Scientist: The target is a DUF2187 domain-containing protein from Erysipelotrichaceae: MLMNRFNLGDIVYFIANGYHIREATVIRTGSGFCTIKFNDNETPAGTRVRVSKLFHTKQEAEVVVEKAHNTLLY

The starting binder is an antibody Fv: VH: QVQLVQSGAEVKKPGASVKVSCKASGYNFYVADINWVRQAPGQGLEWMGEIDPLIDKTYYDEKFQGRVTMTRDTSISTAYMELSRLRSDDTAVYYCARADIDEPPFILYWGQGTTVTVSS VL: DIQMTQSPSFLSASVGDRVTITCRASQSVDDMLAWYQQKPEKAPKRLIYKATNLQSGVPSRFSGSGSGTEFTLTISSLQPEDFATYYCQQVYGAPHTFGQGTKLEIK

Backbone model:
Amino acid sequence: MLMNRFNLGDIVYFIANGYHIREATVIRTGSGFCTIKFNDNETPAGTRVRVSKLFHTKQEAEVVVEKAHNTLLY
Amino acid sequence: QVQLVQSGAEVKKPGASVKVSCKASGYNFYVADINWVRQAPGQGLEWMGEIDPLIDKTYYDEKFQGRVTMTRDTSISTAYMELSRLRSDDTAVYYCARADIDEPPFILYWGQGTTVTVSS
Amino acid sequence: DIQMTQSPSFLSASVGDRVTITCRASQSVDDMLAWYQQKPEKAPKRLIYKATNLQSGVPSRFSGSGSGTEFTLTISSLQPEDFATYYCQQVYGAPHTFGQGTKLEIK
């Protein structure tokens, strides 16, 4: 059983389009996934993503984005 | 335009291994998982696993655990699926398929498929 | 594992007919379901995602409904190009299982 590192109501960060970090709220947890609702979107529906796609802080997500950016070839 | 171009057809003997490549273009390779799905002749679609190319993390269907390895080379925007100890019932078309960036974990784009034939 | 069962497995219909294909999940998958169309020797093409959302470029005669454990793909007026095999897929949990498929043939 995977440990759930997120709780209902947590503010989390999701890396969209490789470089765009979006803030979301966890609305459901379980089985290595979370359902999140993006806080910057008028759409009411949530989306379900693997916990590995989520970060507790924007800074953690930014570190991952920076590593990805530095390894891309132009 | 997003494009996934897979390696060519393979003919293998039982007990061998096969490694299928999937070259991605038209998007940032890091932003979306690559799924692998196979289809035996005349049969339905079977999900095998996925790789998150950003963090190099894989998830496999338990039935392939120990025989499948999914990897990626970000320098050439290419994902790989290797299946070992092949059996005749591994004969199938193998697809790579890219996740929907806006609605993960849904699949949106598919490669053309790679036919793998396992015969004595 | 979440099992996805489609019905019917085979369907014979005429151009202009209303066609309904059902997909049932062994446990709730919320709205985390997609529908695909596959023609012979071609990769699948996504028609519907998140149970009800029509993929851009897919004709409006296609629609999806349902949530939880029961989902329906409907073609309101069948066209000649709609003869294909249709699959549902849940992406609620891993493995992301497909239904066994529904082959739609011309009567």

Where does it sit on the target?

Colleague: It covers strands carrying Phe33, Arg48, Val49 and Arg50, helical residues including Ser52, Lys53 and Val64, and a loop at Asn17. Target residues have no prefix, while H: and L: mark the binder's heavy and light chains, each numbered sequentially. All structures and binding outcomes here come from computational prediction, and none is measured.

Scientist: L:Ala94, in CDR-L3, rests against Phe33. Is binding preserved in the L:Ala94→Asp design?

Colleague: Preserved and greatly improved, according to the prediction. The aspartate trades the Phe33 contact for a salt bridge with Arg50. Pairing that positive charge appears to outweigh two losses elsewhere, the contact of L:His96 with Phe33 and the backbone hydrogen bond from H:Pro104 to Thr47. This becomes the working design.

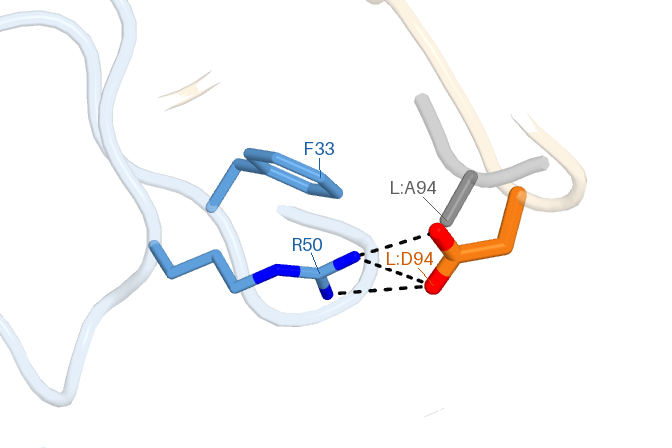
L:Ala94→Asp is shown with the old side chain in gray, the new one in orange, and target residues Phe33 and Arg50 in blue. These views use one predicted model apiece and draw its polar contacts as dashes; some don't hold up in repeat predictions, and the text doesn't count them.

Scientist: H:Tyr59, in CDR-H2, lies against Arg50. Quick check on H:Tyr59→Arg: gain, loss, or wash?

Colleague: A large predicted loss. The new arginine still touches Arg50, but it brings two positive charges together, and the binder shifts position. Repulsion is the likely cause, and the tyrosine stays.

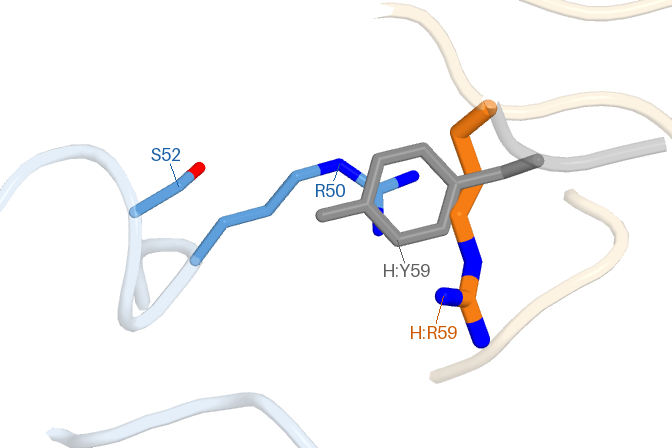
H:Tyr59→Arg is shown with target residues Arg50 and Ser52.

Scientist: H:Asp33, in CDR-H1, forms a salt bridge with Lys53. How would H:Asp33→Ser change the interaction?

Colleague: It would be expected to weaken it sharply. Serine makes no lasting contact with the target, and its short, neutral side chain probably cannot replace a carboxylate beside the lysine. The aspartate is kept.

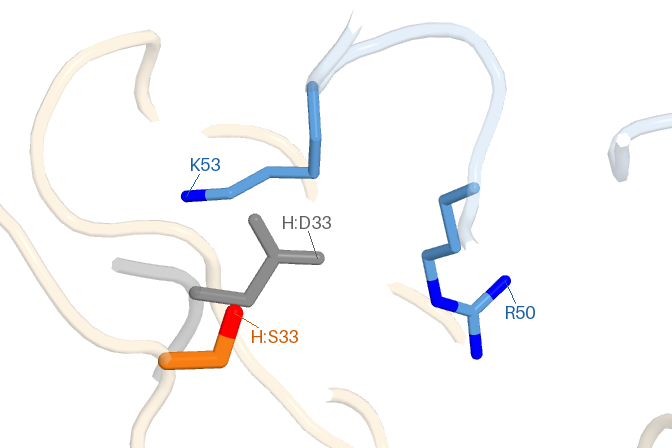
H:Asp33→Ser is shown with target residues Arg50 and Lys53.

Scientist: H:Ile55 in CDR-H2 grazes Ser52, H:Pro105 in CDR-H3 contacts Arg48 and Val49, and L:Asp94 pairs with Arg50. Do H:Ile55→Leu, H:Pro105→Leu and L:Asp94→Glu together tend to improve or spoil binding?

Colleague: They tend to improve it in the model, and all three enter the working design. The pose shifts, with H:Leu55 reaching Val64, H:Leu105 adding Phe33 to the proline's contacts, and L:Glu94 keeping the salt bridge. Contacts also form elsewhere with Ile15, Ser52 and Phe33, while CDR-H3 lets go of Asn17 and Phe14. Fuller hydrophobic packing may explain the gain, though no single substitution can take the credit.

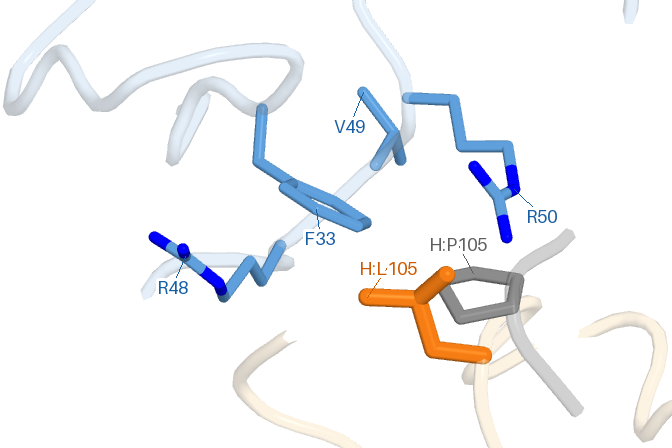
H:Pro105→Leu is shown with target residues Phe33, Arg48, Val49 and Arg50.

Scientist: In CDR-H2, H:Glu50 and H:Asp52 form salt bridges with Arg50 and Lys53 respectively. In CDR-L2, L:Lys50 hydrogen-bonds to the Gly46 backbone. Do H:Glu50→Gln, H:Asp52→Ser and L:Lys50→Leu make it bind better?

Colleague: No, it is predicted to bind far worse, so the working design stands. The glutamine still hydrogen-bonds to Arg50, but the serine hardly reaches Lys53 and the leucine has no stable partner. Removing two negative charges from a basic patch is a plausible cause, although the lost Gly46 bond may contribute.

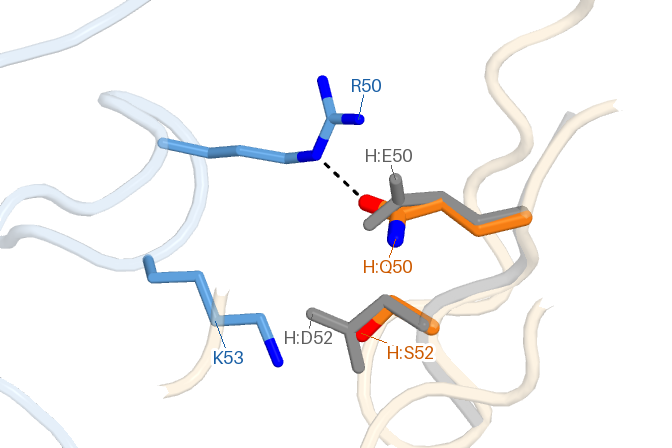
H:Glu50→Gln and H:Asp52→Ser are shown with target residues Arg50 and Lys53.

Scientist: L:Glu94 has its salt bridge with Arg50. Is L:Glu94→Leu better, worse, or the same as the working design?

Colleague: Worse in predicted binding, so the glutamate remains. Leucine lies against Arg50 but offers neither a charge nor a hydrogen bond, which suggests that this position benefits from a polar partner for the arginine. H:Leu54 also loses Ile15, and H:Leu55 moves from Val64 to Ser52.

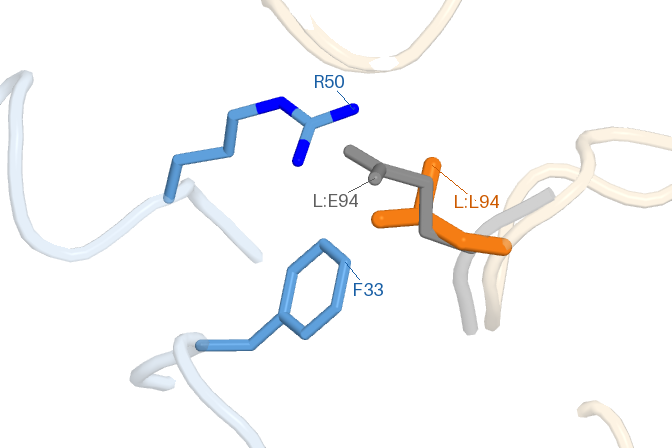
L:Glu94→Leu is shown with target residues Phe33 and Arg50.

Scientist: H:Val31 in CDR-H1 touches Asn17, H:Lys57 in CDR-H2 touches Ser52, and L:Glu94 pairs with Arg50. Is binding preserved with H:Val31→Leu, H:Lys57→Thr and L:Glu94→Tyr?

Colleague: Yes, essentially preserved in the prediction, and the working design is unchanged. In a shifted pose, the leucine meets Tyr19 and the threonine loses contact. The tyrosine leans on Phe33 and hydrogen-bonds to Arg50, so it may partly stand in for the acid. Gains and losses among the three could also be cancelling.

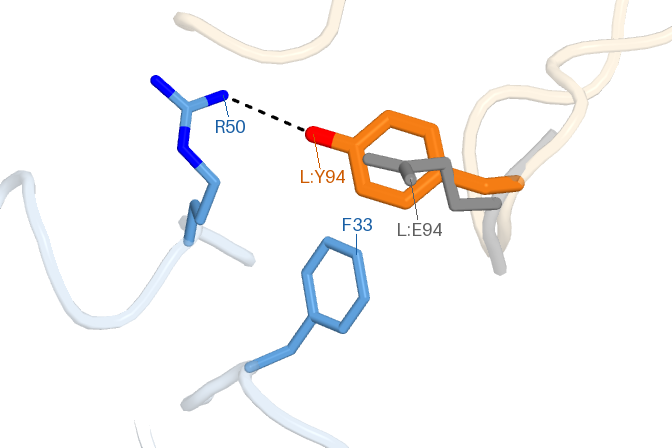
L:Glu94→Tyr is shown with target residues Phe33 and Arg50.

Scientist: H:Tyr59 lies against Arg50 and hydrogen-bonds to Ser52, H:Glu103 in CDR-H3 skims Thr47, and L:Lys50 bonds to the Gly46 backbone. H:Tyr59→Gln, H:Glu103→Tyr and L:Lys50→Met: gain, loss, or wash?

Colleague: A large computed loss, and none is kept. The glutamine stays against Arg50 without the Ser52 bond, and neither of the other new residues holds a target contact. The two missing hydrogen bonds may be responsible, but their effects cannot be separated here.

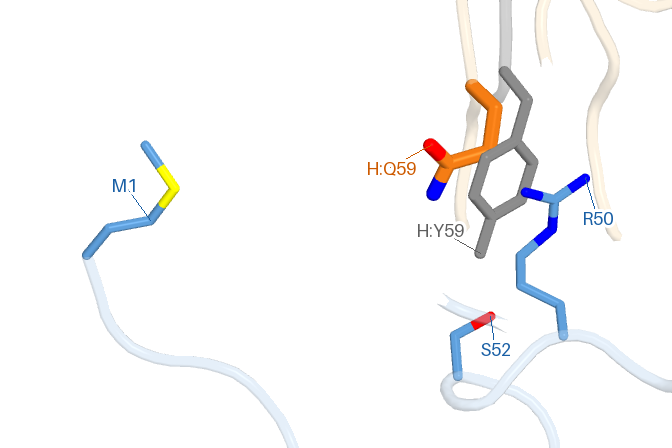
H:Tyr59→Gln is shown with target residues including Arg50 and Ser52.

Scientist: L:Tyr92, in CDR-L3, rests on Arg48 and makes a backbone hydrogen bond to it. How would L:Tyr92→Gln change the interaction?

Colleague: It likely wouldn't change it, going by the model. Glutamine keeps both contacts and adds another hydrogen bond to Arg48, with no evident benefit. The aromatic ring seems dispensable, perhaps because a backbone bond needs no particular side chain. The working design retains tyrosine.

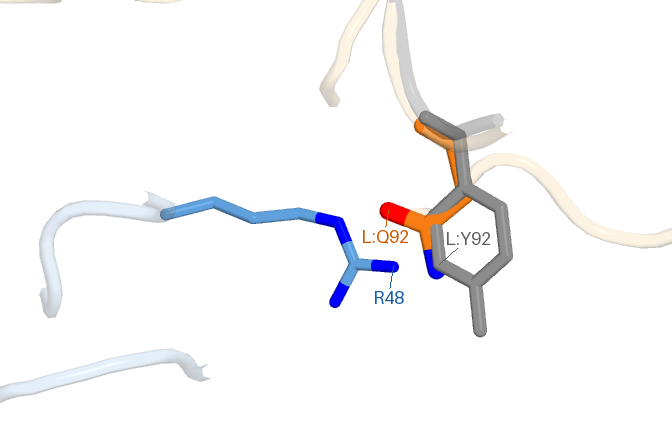
L:Tyr92→Gln is shown with target residue Arg48.

Scientist: H:Glu50 pairs with Arg50, H:Asp52 pairs with Lys53, and H:Lys57 touches Ser52. Do H:Glu50→Leu, H:Asp52→Leu and H:Lys57→Asn tend to improve or spoil binding?

Colleague: They are predicted to spoil it badly and are set aside. H:Leu50 sits against Arg50, while H:Leu52 and H:Asn57 only brush the target. Both salt bridges are gone, and nonpolar side chains probably compensate poorly for the water they displace around charged groups.

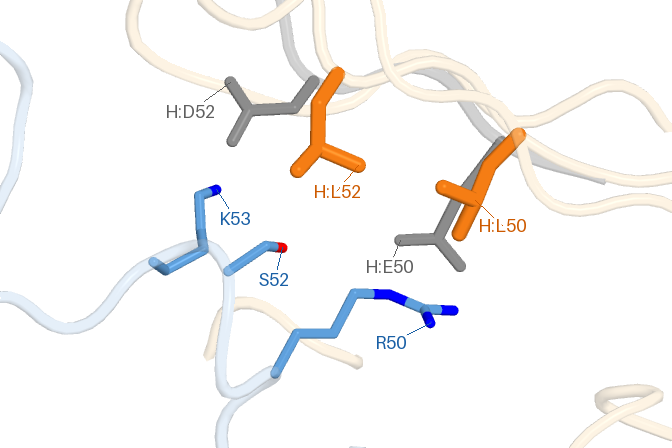
H:Asp52→Leu and H:Glu50→Leu are shown with target residues Arg50, Ser52 and Lys53.

Scientist: H:Glu50 and L:Glu94 both pair with Arg50, and H:Leu105 covers Phe33, Arg48 and Val49. Do H:Glu50→Lys, H:Leu105→Tyr and L:Glu94→Tyr make it bind better?

Colleague: No, modelled binding is far worse, and the working design stands. No reliable pose emerges, so there are no contacts to explain the result. On chemistry alone, replacing both acidic partners of Arg50 while adding a positive charge looks unfavorable, and the bulkier H:Tyr105 might also crowd the site.

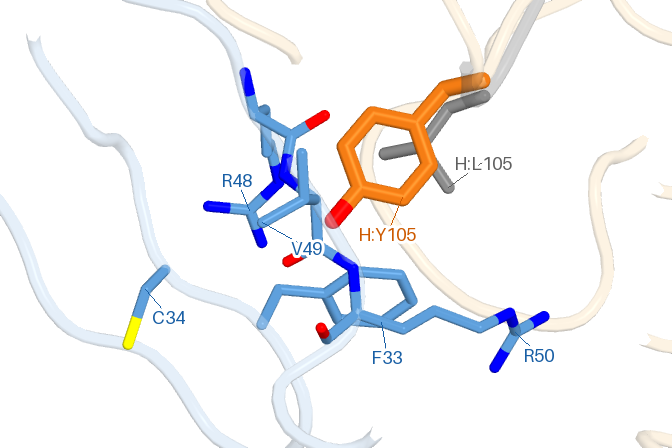
H:Leu105→Tyr is laid onto the working design's pose, with target residues Phe33, Cys34, Arg48, Val49 and Arg50.

Scientist: Take H:Glu50→Lys alone, replacing that same partner of Arg50. Is it better, worse, or the same?

Colleague: Worse, by prediction, so it is not adopted. The lysine puts a positive charge near Arg50, and the pose shifts, rearranging the CDR-H1 contacts. Attraction has probably turned into repulsion. The loss is smaller than with the two tyrosines included, which suggests that one or both added to the damage.

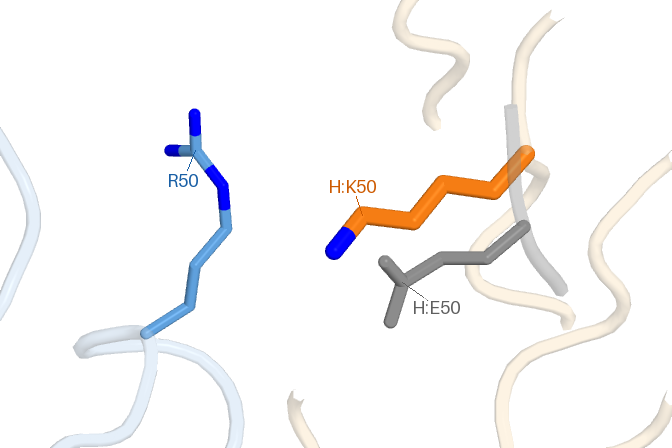
H:Glu50→Lys is shown with target residue Arg50.

Scientist: H:Pro104, in CDR-H3, contacts Val49. Is binding preserved with H:Pro104→Val?

Colleague: Yes, predicted binding is essentially preserved. Valine makes the same contact, so either compact nonpolar residue appears to serve. Proline stays in the working design.

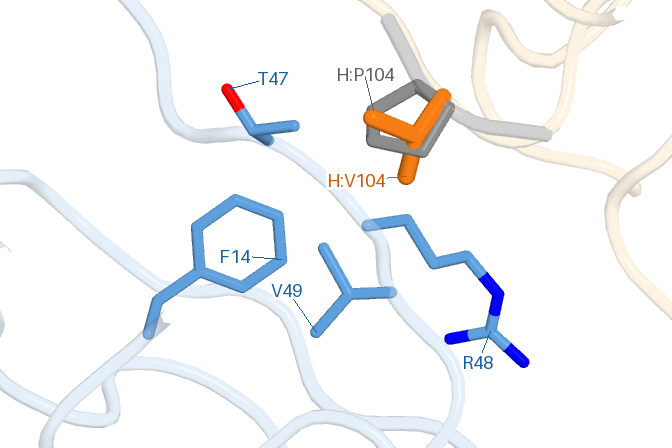
H:Pro104→Val is shown with target residues Phe14, Thr47, Arg48 and Val49.

Scientist: H:Tyr30 in CDR-H1 touches Ala68, H:Leu105 covers Phe33, Arg48 and Val49, and L:Tyr92 holds Arg48. H:Tyr30→Phe, H:Leu105→Pro and L:Tyr92→Phe: gain, loss, or wash?

Colleague: A large loss in the model, so none carries forward. H:Phe30 moves to Leu72, L:Phe92 keeps the tyrosine's contacts, and H:Pro105 only grazes Arg48. Losing the leucine's packing is a likely contributor, though this design does not isolate it.

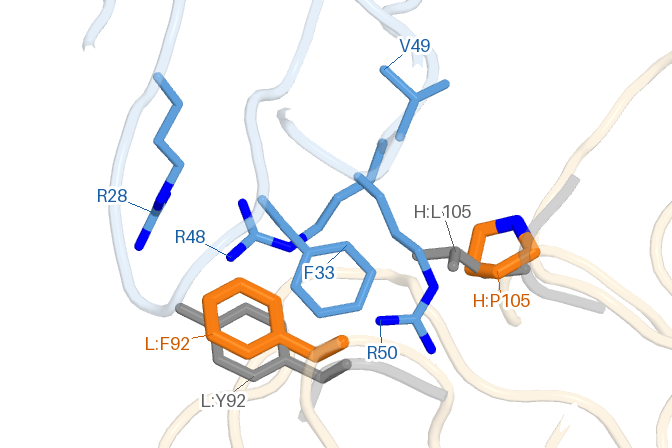
L:Tyr92→Phe and H:Leu105→Pro are shown with target residues Arg28, Phe33, Arg48, Val49 and Arg50.

Scientist: H:Val31 sits against Asn17. How would H:Val31→Ala change the interaction?

Colleague: It would be expected to strengthen it, and alanine joins the working design. It touches Asn17 just as valine does, so the contacts don't explain the gain. A smaller side chain may simply fit more easily beside that loop.

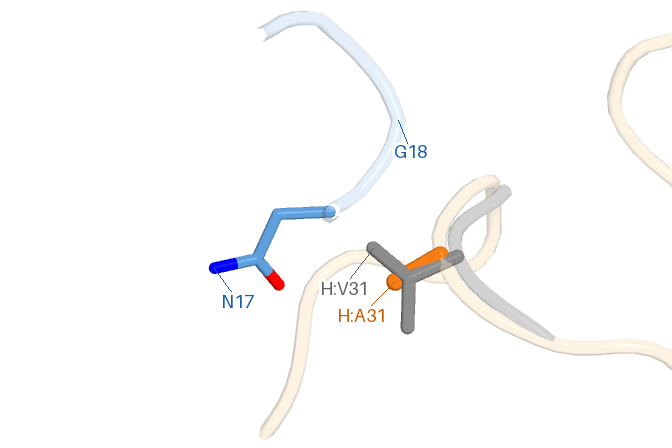
H:Val31→Ala is shown with target residues Asn17 and Gly18.

Scientist: L:Asp30, in CDR-L1, forms a salt bridge with Arg28. Does L:Asp30→Ala tend to improve or spoil binding?

Colleague: It seems to do neither in the prediction, and the aspartate stays. Alanine makes no persistent target contact, so this salt bridge apparently adds little. Water may satisfy the two charges about as well as they satisfy each other.

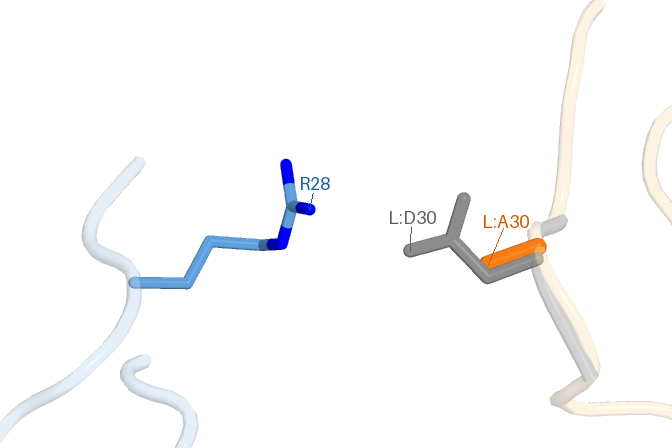
L:Asp30→Ala is shown with target residue Arg28.

Scientist: Which design ranks highest overall?

Colleague: The one carrying H:Val31→Ala, H:Ile55→Leu, H:Pro105→Leu and L:Ala94→Glu relative to the start. Its interface is modelled with confidence, and its predicted binding is far better than the starting design's. Its sequence is: VH: QVQLVQSGAEVKKPGASVKVSCKASGYNFYAADINWVRQAPGQGLEWMGEIDPLLDKTYYDEKFQGRVTMTRDTSISTAYMELSRLRSDDTAVYYCARADIDEPLFILYWGQGTTVTVSS VL: DIQMTQSPSFLSASVGDRVTITCRASQSVDDMLAWYQQKPEKAPKRLIYKATNLQSGVPSRFSGSGSGTEFTLTISSLQPEDFATYYCQQVYGEPHTFGQGTKLEIK

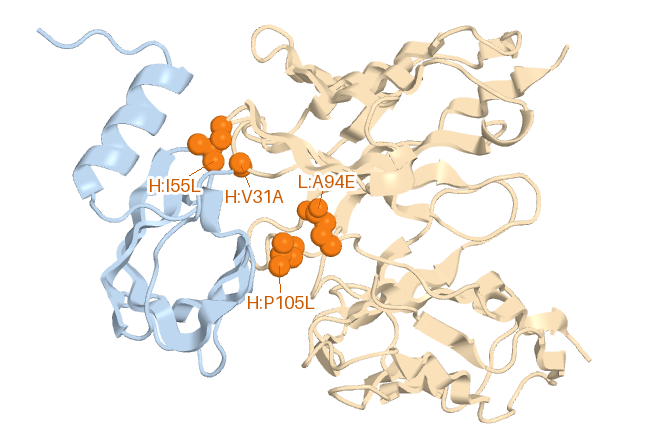
The whole final complex is shown with the target in pale blue, the binder in pale orange, and side chains that differ from the start as orange spheres.

Scientist: So what does this target want from a binder?

Colleague: The predictions favor acidic side chains around its basic patch, with H:Glu50 and an aspartate or glutamate at L:94 facing Arg50, and H:Asp33 and H:Asp52 facing Lys53. Single substitutions support all of these except H:Asp52, which changes only in combinations. Tyrosine may be a workable alternative at L:94, and it suits H:59, between Arg50 and Ser52.

They also favor leucines at H:105, against Phe33, Arg48 and Val49, and at H:55, against Val64, although that evidence comes from grouped substitutions, as does the case for keeping L:Lys50. Alanine is preferred to valine at H:31, beside Asn17. There is more freedom at L:92, H:104 and L:30, which accept glutamine, valine and alanine respectively.

What the predictions disfavor is a positive charge beside Arg50 at H:50 or H:59, and stripping the acids that face Arg50 and Lys53 in exchange for nonpolar or short neutral side chains.